Researcher: The target is a gene transfer agent protein from Rhodobacterales: MQKEFRALLKGSAAVSALASAIDWGLLPQSVALPAIALELIDNADGLTMQGPDGLWRGRVQVDCYAGTYGGAVALSEAVIDLLSGYRSGNWRLIMLVAQRSNTETRASDQPYRISVDFMTNWRKTNG

The starting design is a 74-residue minibinder: NRRPNLSPAEAAQELRDLIEFLAWFRENAEKFLPPDPADPEPGSPAYLRRQRRNIRRAERAMRRTILDFIAELA

Predicted starting complex, target first:
């Protein structure tokens, strides 16, 4: 599921035109902006887990970083346009559930960040 | 993003998957609302109103998806 989620973003012309990097986990501090960091949100209740017959349920946080607020917004809009309501192939549904910004809490030496959370339902095909 | 050429078995499985996902979301909806520093104070009337709105919006989107899929199979 994680590999396939990143592949969706990389396959989008709109997202790829804006983001210099799209990776799971922490981005290097030297990364060229705009950039996307991906995080699989897992909690004590195990909400992100493989279900019966290879059906995955998950929550993915997509952090859109840019040097300007407008750049972060533009990147986040391209991500939402791609993923909100997405259904194709193994993806049963990707659904937007939250959007937030670090504008009020960011330090002056930190990039702007807009975080977008998606719920995912992905069926792994049997090999 | 339509797949109108599904076999009956594939279509039935996809429909079951979507219905199960909606049922699971309904049972776990409160756990899907991640914390946001800009949110109203947790438990406040404004926070609860926003939470309910987000849950209803997501549920309507899932239900719409199911209905649209059923309509595509007809």
């Amino acid at each position: 599921m994680q590999k396939e989620f990143r592949a969706l973003l990389k396959g989008s012309a709109a997202v790829s035109a804006l983001a210099s990097a799209i990776d799971w986990g922490l981005l290097p501090q030297s990364v060229a902006l705009p950039a996307i960091a991906l995080e699989l949100i897992d909690n004590a209740d195990g909400l992100t887990m493989q279900g019966p017959d290879g059906l995955w349920r998950g929550r993915v946080q997509v952090d859109c970083y840019a040097g300007t607020y407008g750049g972060a917004v533009a990147l986040s809009e391209a991500v939402i346009d791609l993923l909100s309501g997405y259904r194709s192939g193994n993806w049963r549904l990707i659904m937007l559930v939250a959007q937030r910004s670090n504008t009020e809490t960011r330090a002056s030496d930190q990039p702007y960040r807009i975080s977008v959370d998606f719920m995912t339902n992905w069926r792994k095909t049997n090999g | 993003n339509r797949r109108p050429n599904l076999s009956p078995a594939e279509a039935a499985q996809e429909l079951r998957d979507l219905i199960e996902f909606l049922a699971w979301f309904r049972e776990n909806a409160e756990k899907f609302l991640p914390p946001d520093p800009a949110d109203p104070e947790p438990g406040s009337p404004a926070y609860l109103r926003r939470q309910r709105r987000n849950i209803r919006r997501a549920e309507r989107a899932m239900r719409r998806t199911i209905l649209d899929f059923i309509a595509e199979l007809a």

How does it sit?

Modeller: Every structure and binding outcome here is computed rather than measured. The binder's first helix lies across the target's strands, with Phe21 against target Arg57, Leu93 and Met119 through Asn121. Binder Glu14 and Asp17 pair with target arginines. The following loop reaches target Arg100, and the second helix touches target Met95 and Arg87.

Researcher: Binder Asn1 grazes target Arg87. How does the substitution N1S change binding?

Modeller: It leaves predicted binding about as is. Ser1 finds no lasting partner, suggesting this tip contributes little. The start remains the working design, which changes only when a step improves on it.

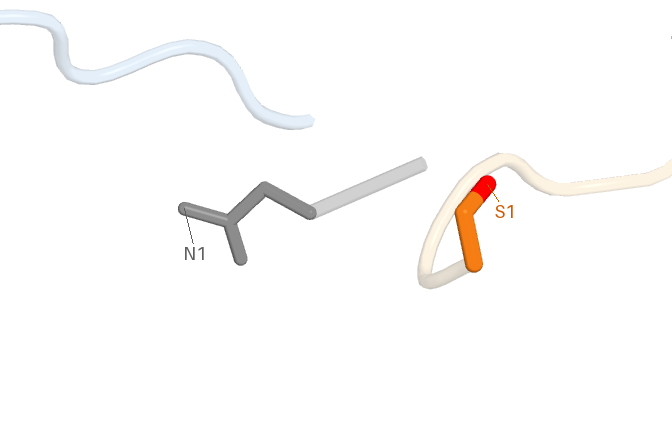
N1S, with the old side chain gray and the new orange; target residues, blue in other close-ups, are too distant to appear. Throughout, dashed lines are the polar contacts of just the one model drawn; some don't hold up in repeat predictions, and the text doesn't count them.

Researcher: N1E, E14L and L18F come together. Glu14 pairs with target Arg87 and, like Leu18, touches target Arg92. A help, a hindrance or neither?

Modeller: A predicted hindrance, with no reliable placement of the binder. Leucine cannot keep the salt bridge, which may contribute.

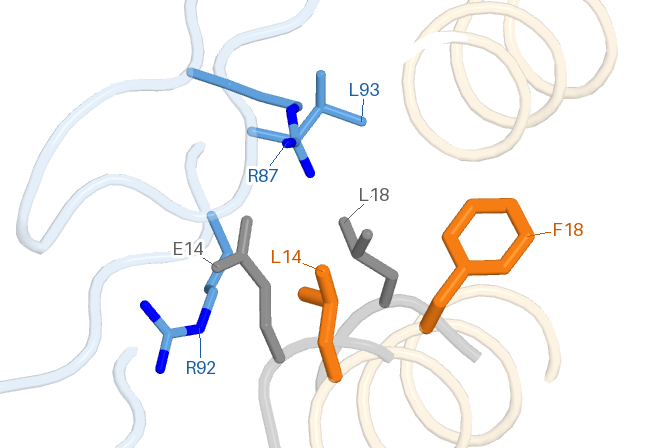
E14L and L18F beside target Arg87, Arg92 and Leu93.

Researcher: Leu18 rests on target Arg92, Lys31 pairs with target Asp45, and Ala38 has no stable partner. Would L18E, K31R and A38T loosen the hold?

Modeller: Yes, the modelled hold loosens, and the pose is uncertain. Arginine preserves lysine's charge, so I suspect the charge replacing hydrophobic Leu18, though nothing isolates it.

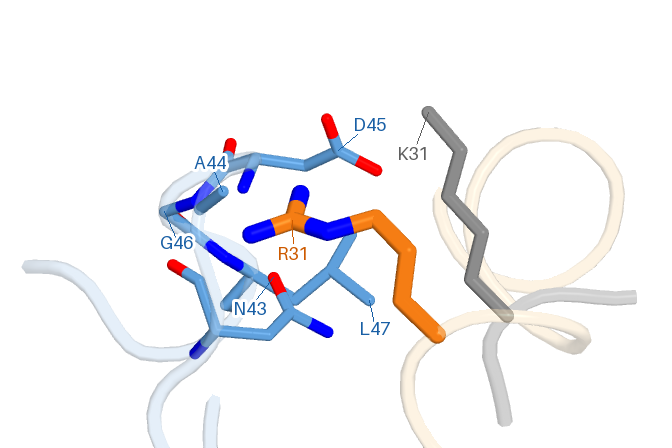
K31R near target Asp45 and Leu47.

Researcher: What is the net effect of F32Y, A38L and R63E? Only Phe32 has a steady contact beforehand, with target Met119.

Modeller: Essentially no net effect is predicted. Tyr32 lies against target Asp42, and its backbone hydrogen-bonds to target Arg59, perhaps offsetting the lost packing. Leu38 and Glu63 find no partners.

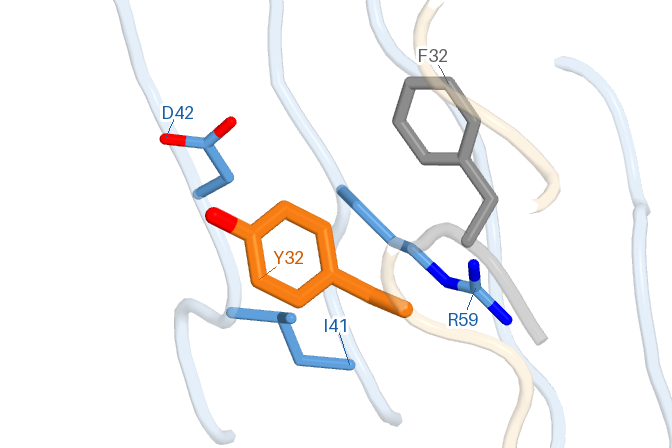
F32Y with target Ile41, Asp42 and Arg59.

Researcher: Asp36, in the binder's loop, leans on target Arg100. Is D36E a gain or a loss?

Modeller: Seemingly a wash, as modelled. The longer glutamate gives up that contact, so it probably contributes little in this design.

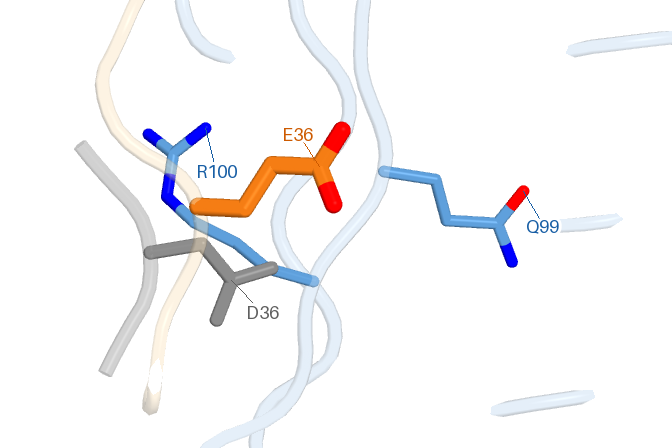
D36E near target Gln99 and Arg100.

Researcher: How do F32L, D36T and P37E change binding? Phe32 touches target Met119, Asp36 touches target Arg100, and Pro37 holds nothing steadily.

Modeller: They boost predicted binding and enter the working design. Leu32 nestles against target Leu47 and Met119, its backbone bonding to target Arg59. Thr36 keeps the old contact, Glu37 forms a salt bridge with target Arg113, and Trp24 gains a hydrogen bond to target Leu47's backbone. Both hydrophobic fit and charge pairing may contribute.

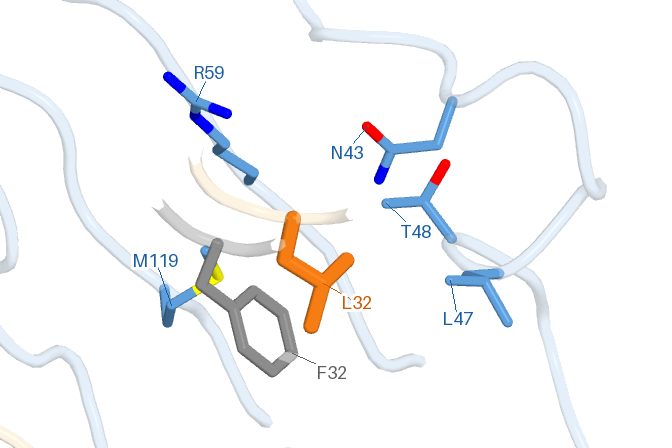
F32L among target Leu47, Arg59 and Met119.

Researcher: Your verdict on F21N, T36E and T65V? Phe21 covers the strands around target Leu93 and Met119, Thr36 meets target Arg100, and Thr65 meets target Arg87 and Leu93.

Modeller: A large hindrance in the prediction, leaving no trustworthy pose. Small, polar asparagine probably cannot replace the ring's broad packing, although the other substitutions may share responsibility.

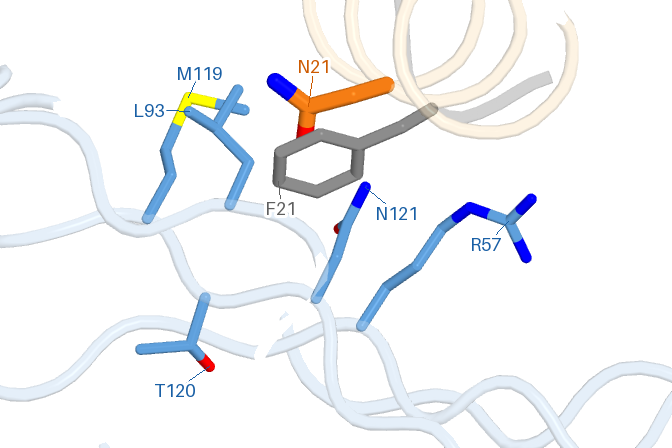
F21N facing target Arg57, Leu93 and Met119.

Researcher: Would R3W, D17E and M62W loosen the hold? Arg3 brushes target Arg92, Asp17 bridges target Arg92 and Arg123, and Met62 lies on target Met95.

Modeller: Yes, it is expected to loosen, and the new contacts are unclear. A longer acid might misalign the salt bridges, or either tryptophan might fit poorly.

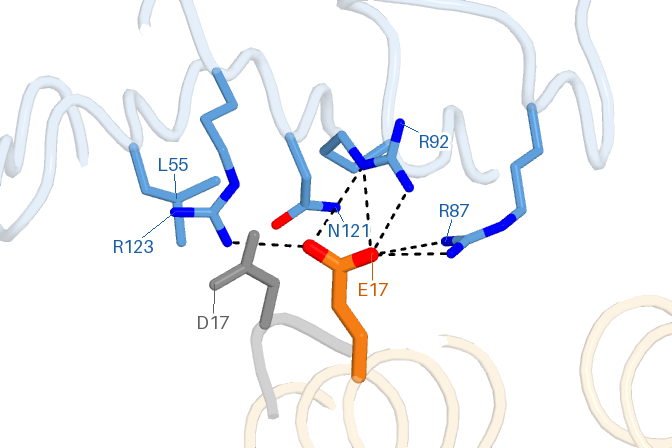
D17E with target Leu55, Arg92 and Arg123.

Researcher: F21W, N28F and A61F alter the central Phe21, Asn28 on target Leu47, and Ala61 on target Met95. The net effect?

Modeller: A large net loss in computed binding, without a dependable pose. All three enlarge side chains already touching the target, so crowding is plausible.

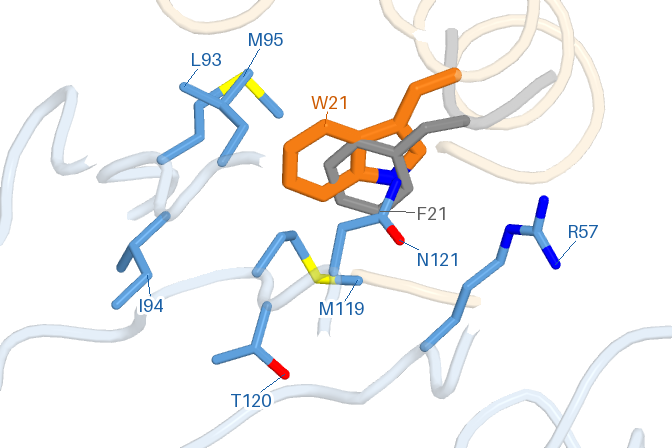
F21W beside target Leu93, Met95 and Met119.

Researcher: On the second helix, Met62 touches target Met95, Thr65 touches target Arg87 and Leu93, and Glu72 skims that arginine. Are M62V, T65D and E72V a gain or a loss?

Modeller: Seemingly a heavy loss, and the prediction settles on no clear placement. Shortening Met62 while putting a charge beside target Leu93 could spoil hydrophobic packing.

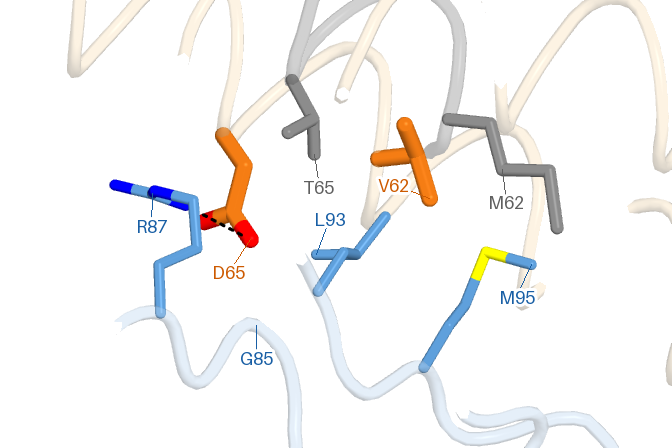
T65D and M62V near target Arg87, Leu93 and Met95.

Researcher: How do N1R, W24R and L33V change binding? Asn1 is now free, Trp24 lies against target Leu47, Arg57 and Met119, and Leu33 touches target Val97.

Modeller: They erode predicted binding, and the binder sits differently. Arg24 hydrogen-bonds to target Asn121 but loses target Leu47 and brings positive charge close to target Arg57. Val33 loses its contact. Repulsion and poorer packing are likely causes.

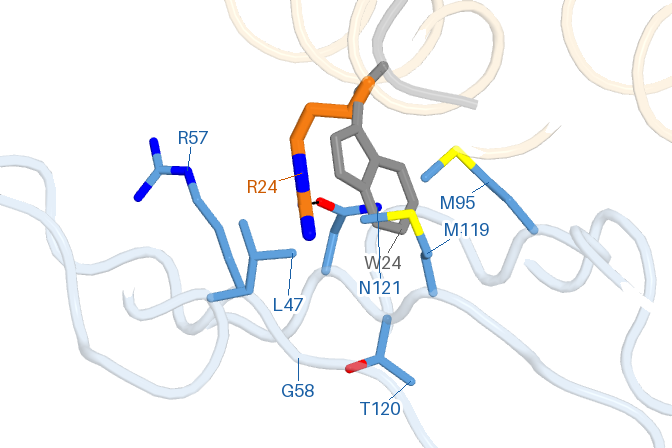
W24R among target Leu47, Arg57 and Asn121.

Researcher: Glu14 and Phe69 both meet target Arg87, while Lys31 pairs with target Asp45. Do E14R, K31S and F69D help, hinder or neither?

Modeller: They are predicted to hinder, with the pose unresolved. The step removes the charges behind two salt bridges and an aromatic ring, any of which could matter.

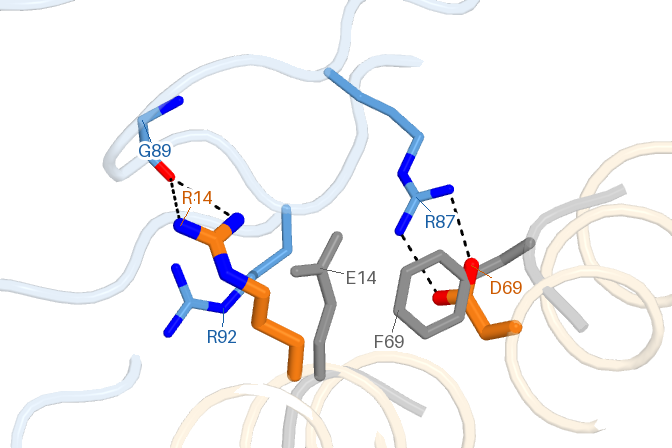
E14R and F69D around target Arg87 and Arg92.

Researcher: Would L18W, F25V and A58W loosen the hold? Leu18 contacts target Arg92, Phe25 contacts target Met119, and Ala58 just reaches target Met95 and Val97.

Modeller: Yes, the predicted hold loosens greatly. Without a credible pose, I can only suggest that the tryptophans crowd the interface while valine leaves a gap.

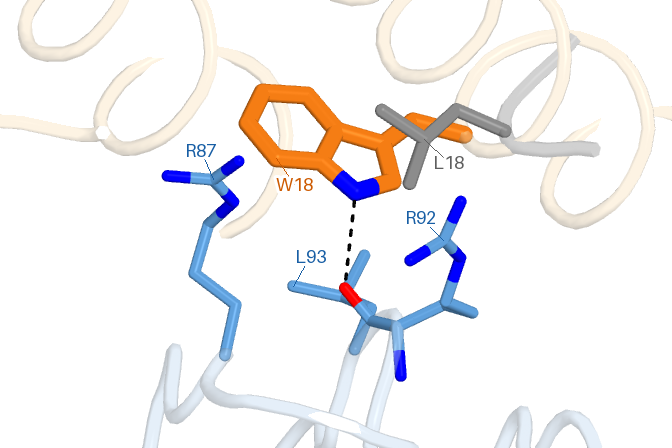
L18W near target Arg87, Arg92 and Leu93.

Researcher: What is the net effect of A38L alone? Ala38 now lightly touches target Arg100 and Ser101.

Modeller: A net gain in predicted binding, so it is carried forward. Leu38 settles against target Arg100, Ser101 and Asn102, and binder Thr36 gains a hydrogen bond to that arginine. Leucine made no steady contact alongside F32Y and R63E; the since-altered loop may now bring it within reach.

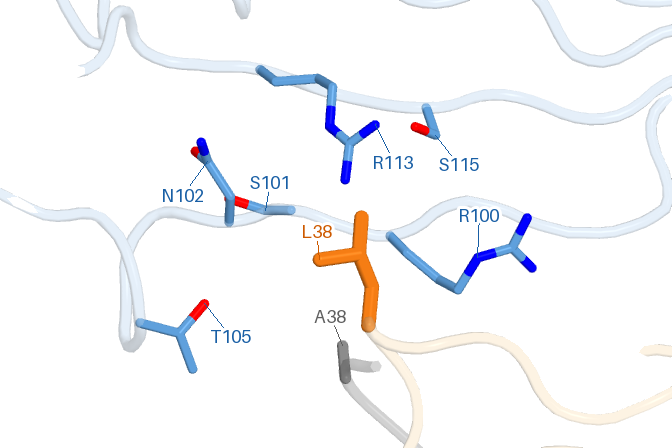
A38L with target Arg100, Ser101 and Asn102.

Researcher: Pro34 grazes target Arg59, and Glu37 pairs with target Arg113. Are P34Y and E37D a gain or a loss?

Modeller: Seemingly a gain, as computed, and both are kept. Tyr34 lies against target Ile41 and Asn43 and hydrogen-bonds to target Asp42's backbone, while its own backbone bonds to target Arg59. Asp37 retains the salt bridge and adds hydrogen bonds to target Gln61 and, through its backbone, target Arg100. Replacing rigid proline and shortening the acid may together seat the loop more closely.

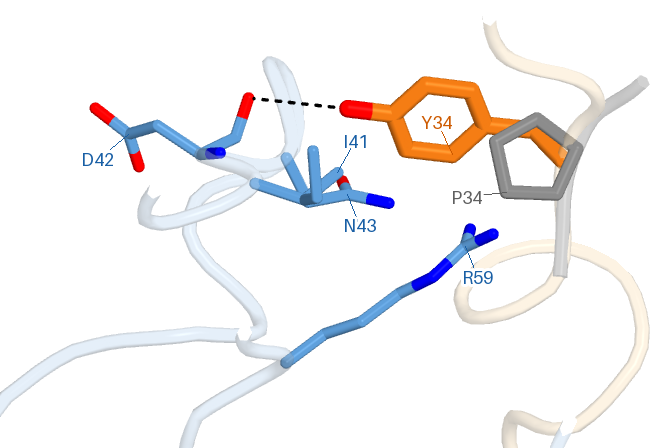
P34Y beside target Ile41, Asp42, Asn43 and Arg59.

Researcher: How do Y34R, Y47Q and T65V change binding? Tyr34 has those contacts, Tyr47 has no steady ones, and Thr65 touches target Leu93.

Modeller: They boost modelled binding and join the working design. Arg34 keeps both hydrogen bonds, Gln47 stays free, and Val65 offers target Leu93 a more hydrophobic neighbour. Yet binder Trp24 loses its hydrogen bond and binder Asp39 its salt bridge to target Arg100, so the contacts don't fully explain the gain.

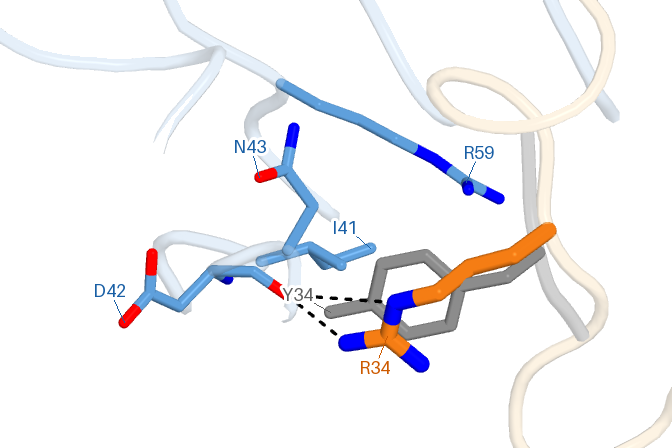
Y34R near target Asp42 and Arg59.

Researcher: Your verdict on R34L, A58L and A61R? Arg34 bonds to target Asp42 and Arg59, Ala58 rests on target Val97, and Ala61 on target Met95.

Modeller: A major predicted hindrance. Leu34 loses both bonds, Leu58 touches target Met95 and Val97, and Arg61 only skims the surface. Binder Leu18 and Leu38 also lose packing. The loop may lose an anchor while bulkier side chains disturb the helices' fit.

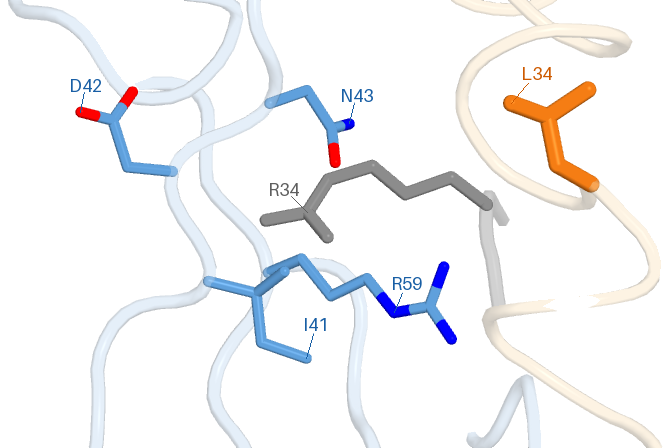
R34L with target Asp42 and Arg59.

Researcher: Would L32R, L38D and F69W loosen the hold? Leu32 sits on target Leu47 and Met119, Leu38 on target Arg100 through Asn102 and Arg113, and Phe69 on target Arg87.

Modeller: Yes, sharply, in the prediction. Arg32 makes only glancing contacts, Asp38 retains just target Arg100, and Trp69 stays on target Arg87. Trading both leucines for charged residues probably costs important packing.

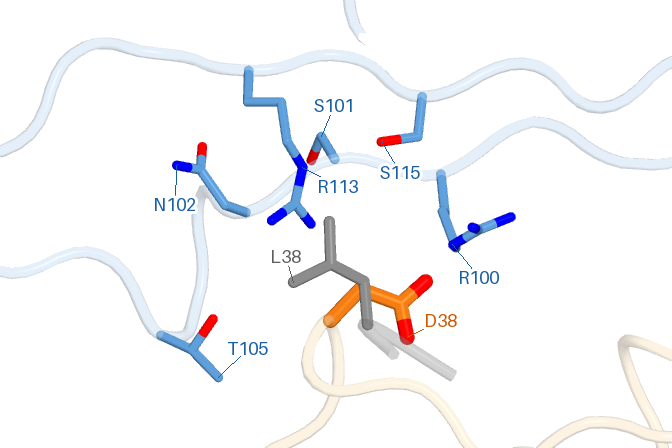
L38D near target Arg100, Asn102 and Arg113.

Researcher: What is the net effect of R3M, E14Y and D37E? Arg3 lies against like-charged target Arg87, Glu14 pairs with that arginine, and Asp37 holds target Gln61, Arg100 and Arg113.

Modeller: A net loss in expected binding, with a shifted pose. Met3 touches target Arg87 and Ser88, and Tyr34's earlier position, now Arg34, pairs with target Asp45. Tyr14 hydrogen-bonds to the backbones of target Ser88 and Trp91, but Glu37 disengages. Losing the salt bridges at binder positions 14 and 37 may outweigh the additions.

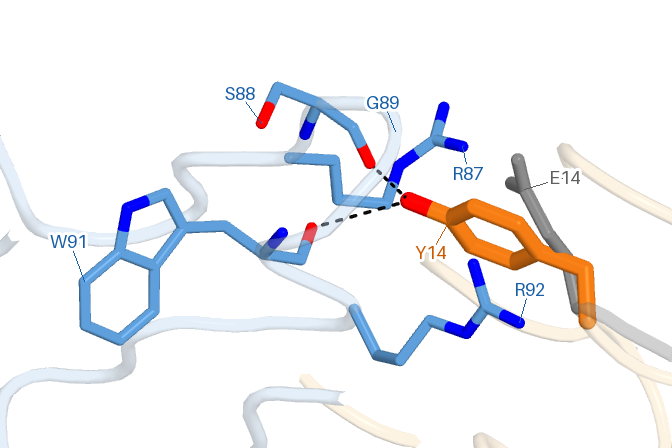
E14Y among target Arg87, Ser88, Trp91 and Arg92.

Researcher: Which design is best overall?

Modeller: The one carrying F32L, P34R, D36T, P37D, A38L, Y47Q and T65V, predicted to bind far better than the start: NRRPNLSPAEAAQELRDLIEFLAWFRENAEKLLRPTDLDPEPGSPAQLRRQRRNIRRAERAMRRVILDFIAELA

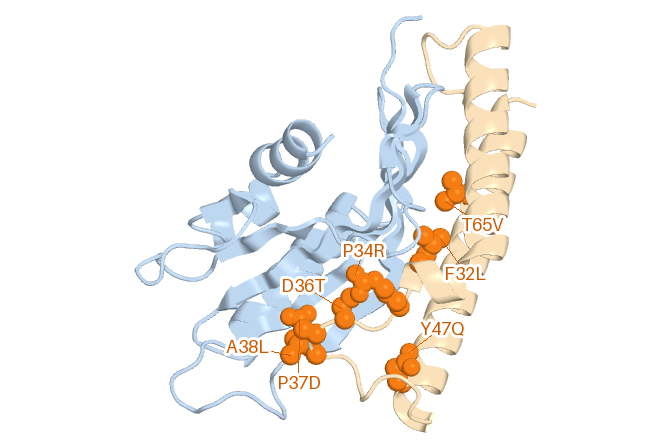
The final complex, with the target pale blue, the binder pale orange and side chains that differ from the start as orange spheres.

Researcher: What does this target want from a binder?

Modeller: The predictions favor a hydrophobic helix face, with binder Phe21, Trp24, Phe25 and Leu32 covering the patch formed by target Leu47, Leu93 and Met119. Around it they favor complementary charges: binder Glu14 and Asp17 against target Arg87, Arg92 and Arg123, and binder Lys31 against target Asp45.

In the binder's loop, they favor a hydrogen-bonding arginine or tyrosine at 34, threonine at 36, a short acid at 37 facing target Arg113, and leucine at 38, the only improvement isolated by a single substitution. On the second helix, they favor the modest nonpolar side chains of Ala58, Ala61, Met62 and Val65 over target Leu93, Met95 and Val97.

They disfavor putting charges into hydrophobic contacts, removing the flanking salt bridges, shrinking the central rings and enlarging helix residues that already touch the target. Those warnings come from combined substitutions, so the patterns are firmer than the blame on any one position.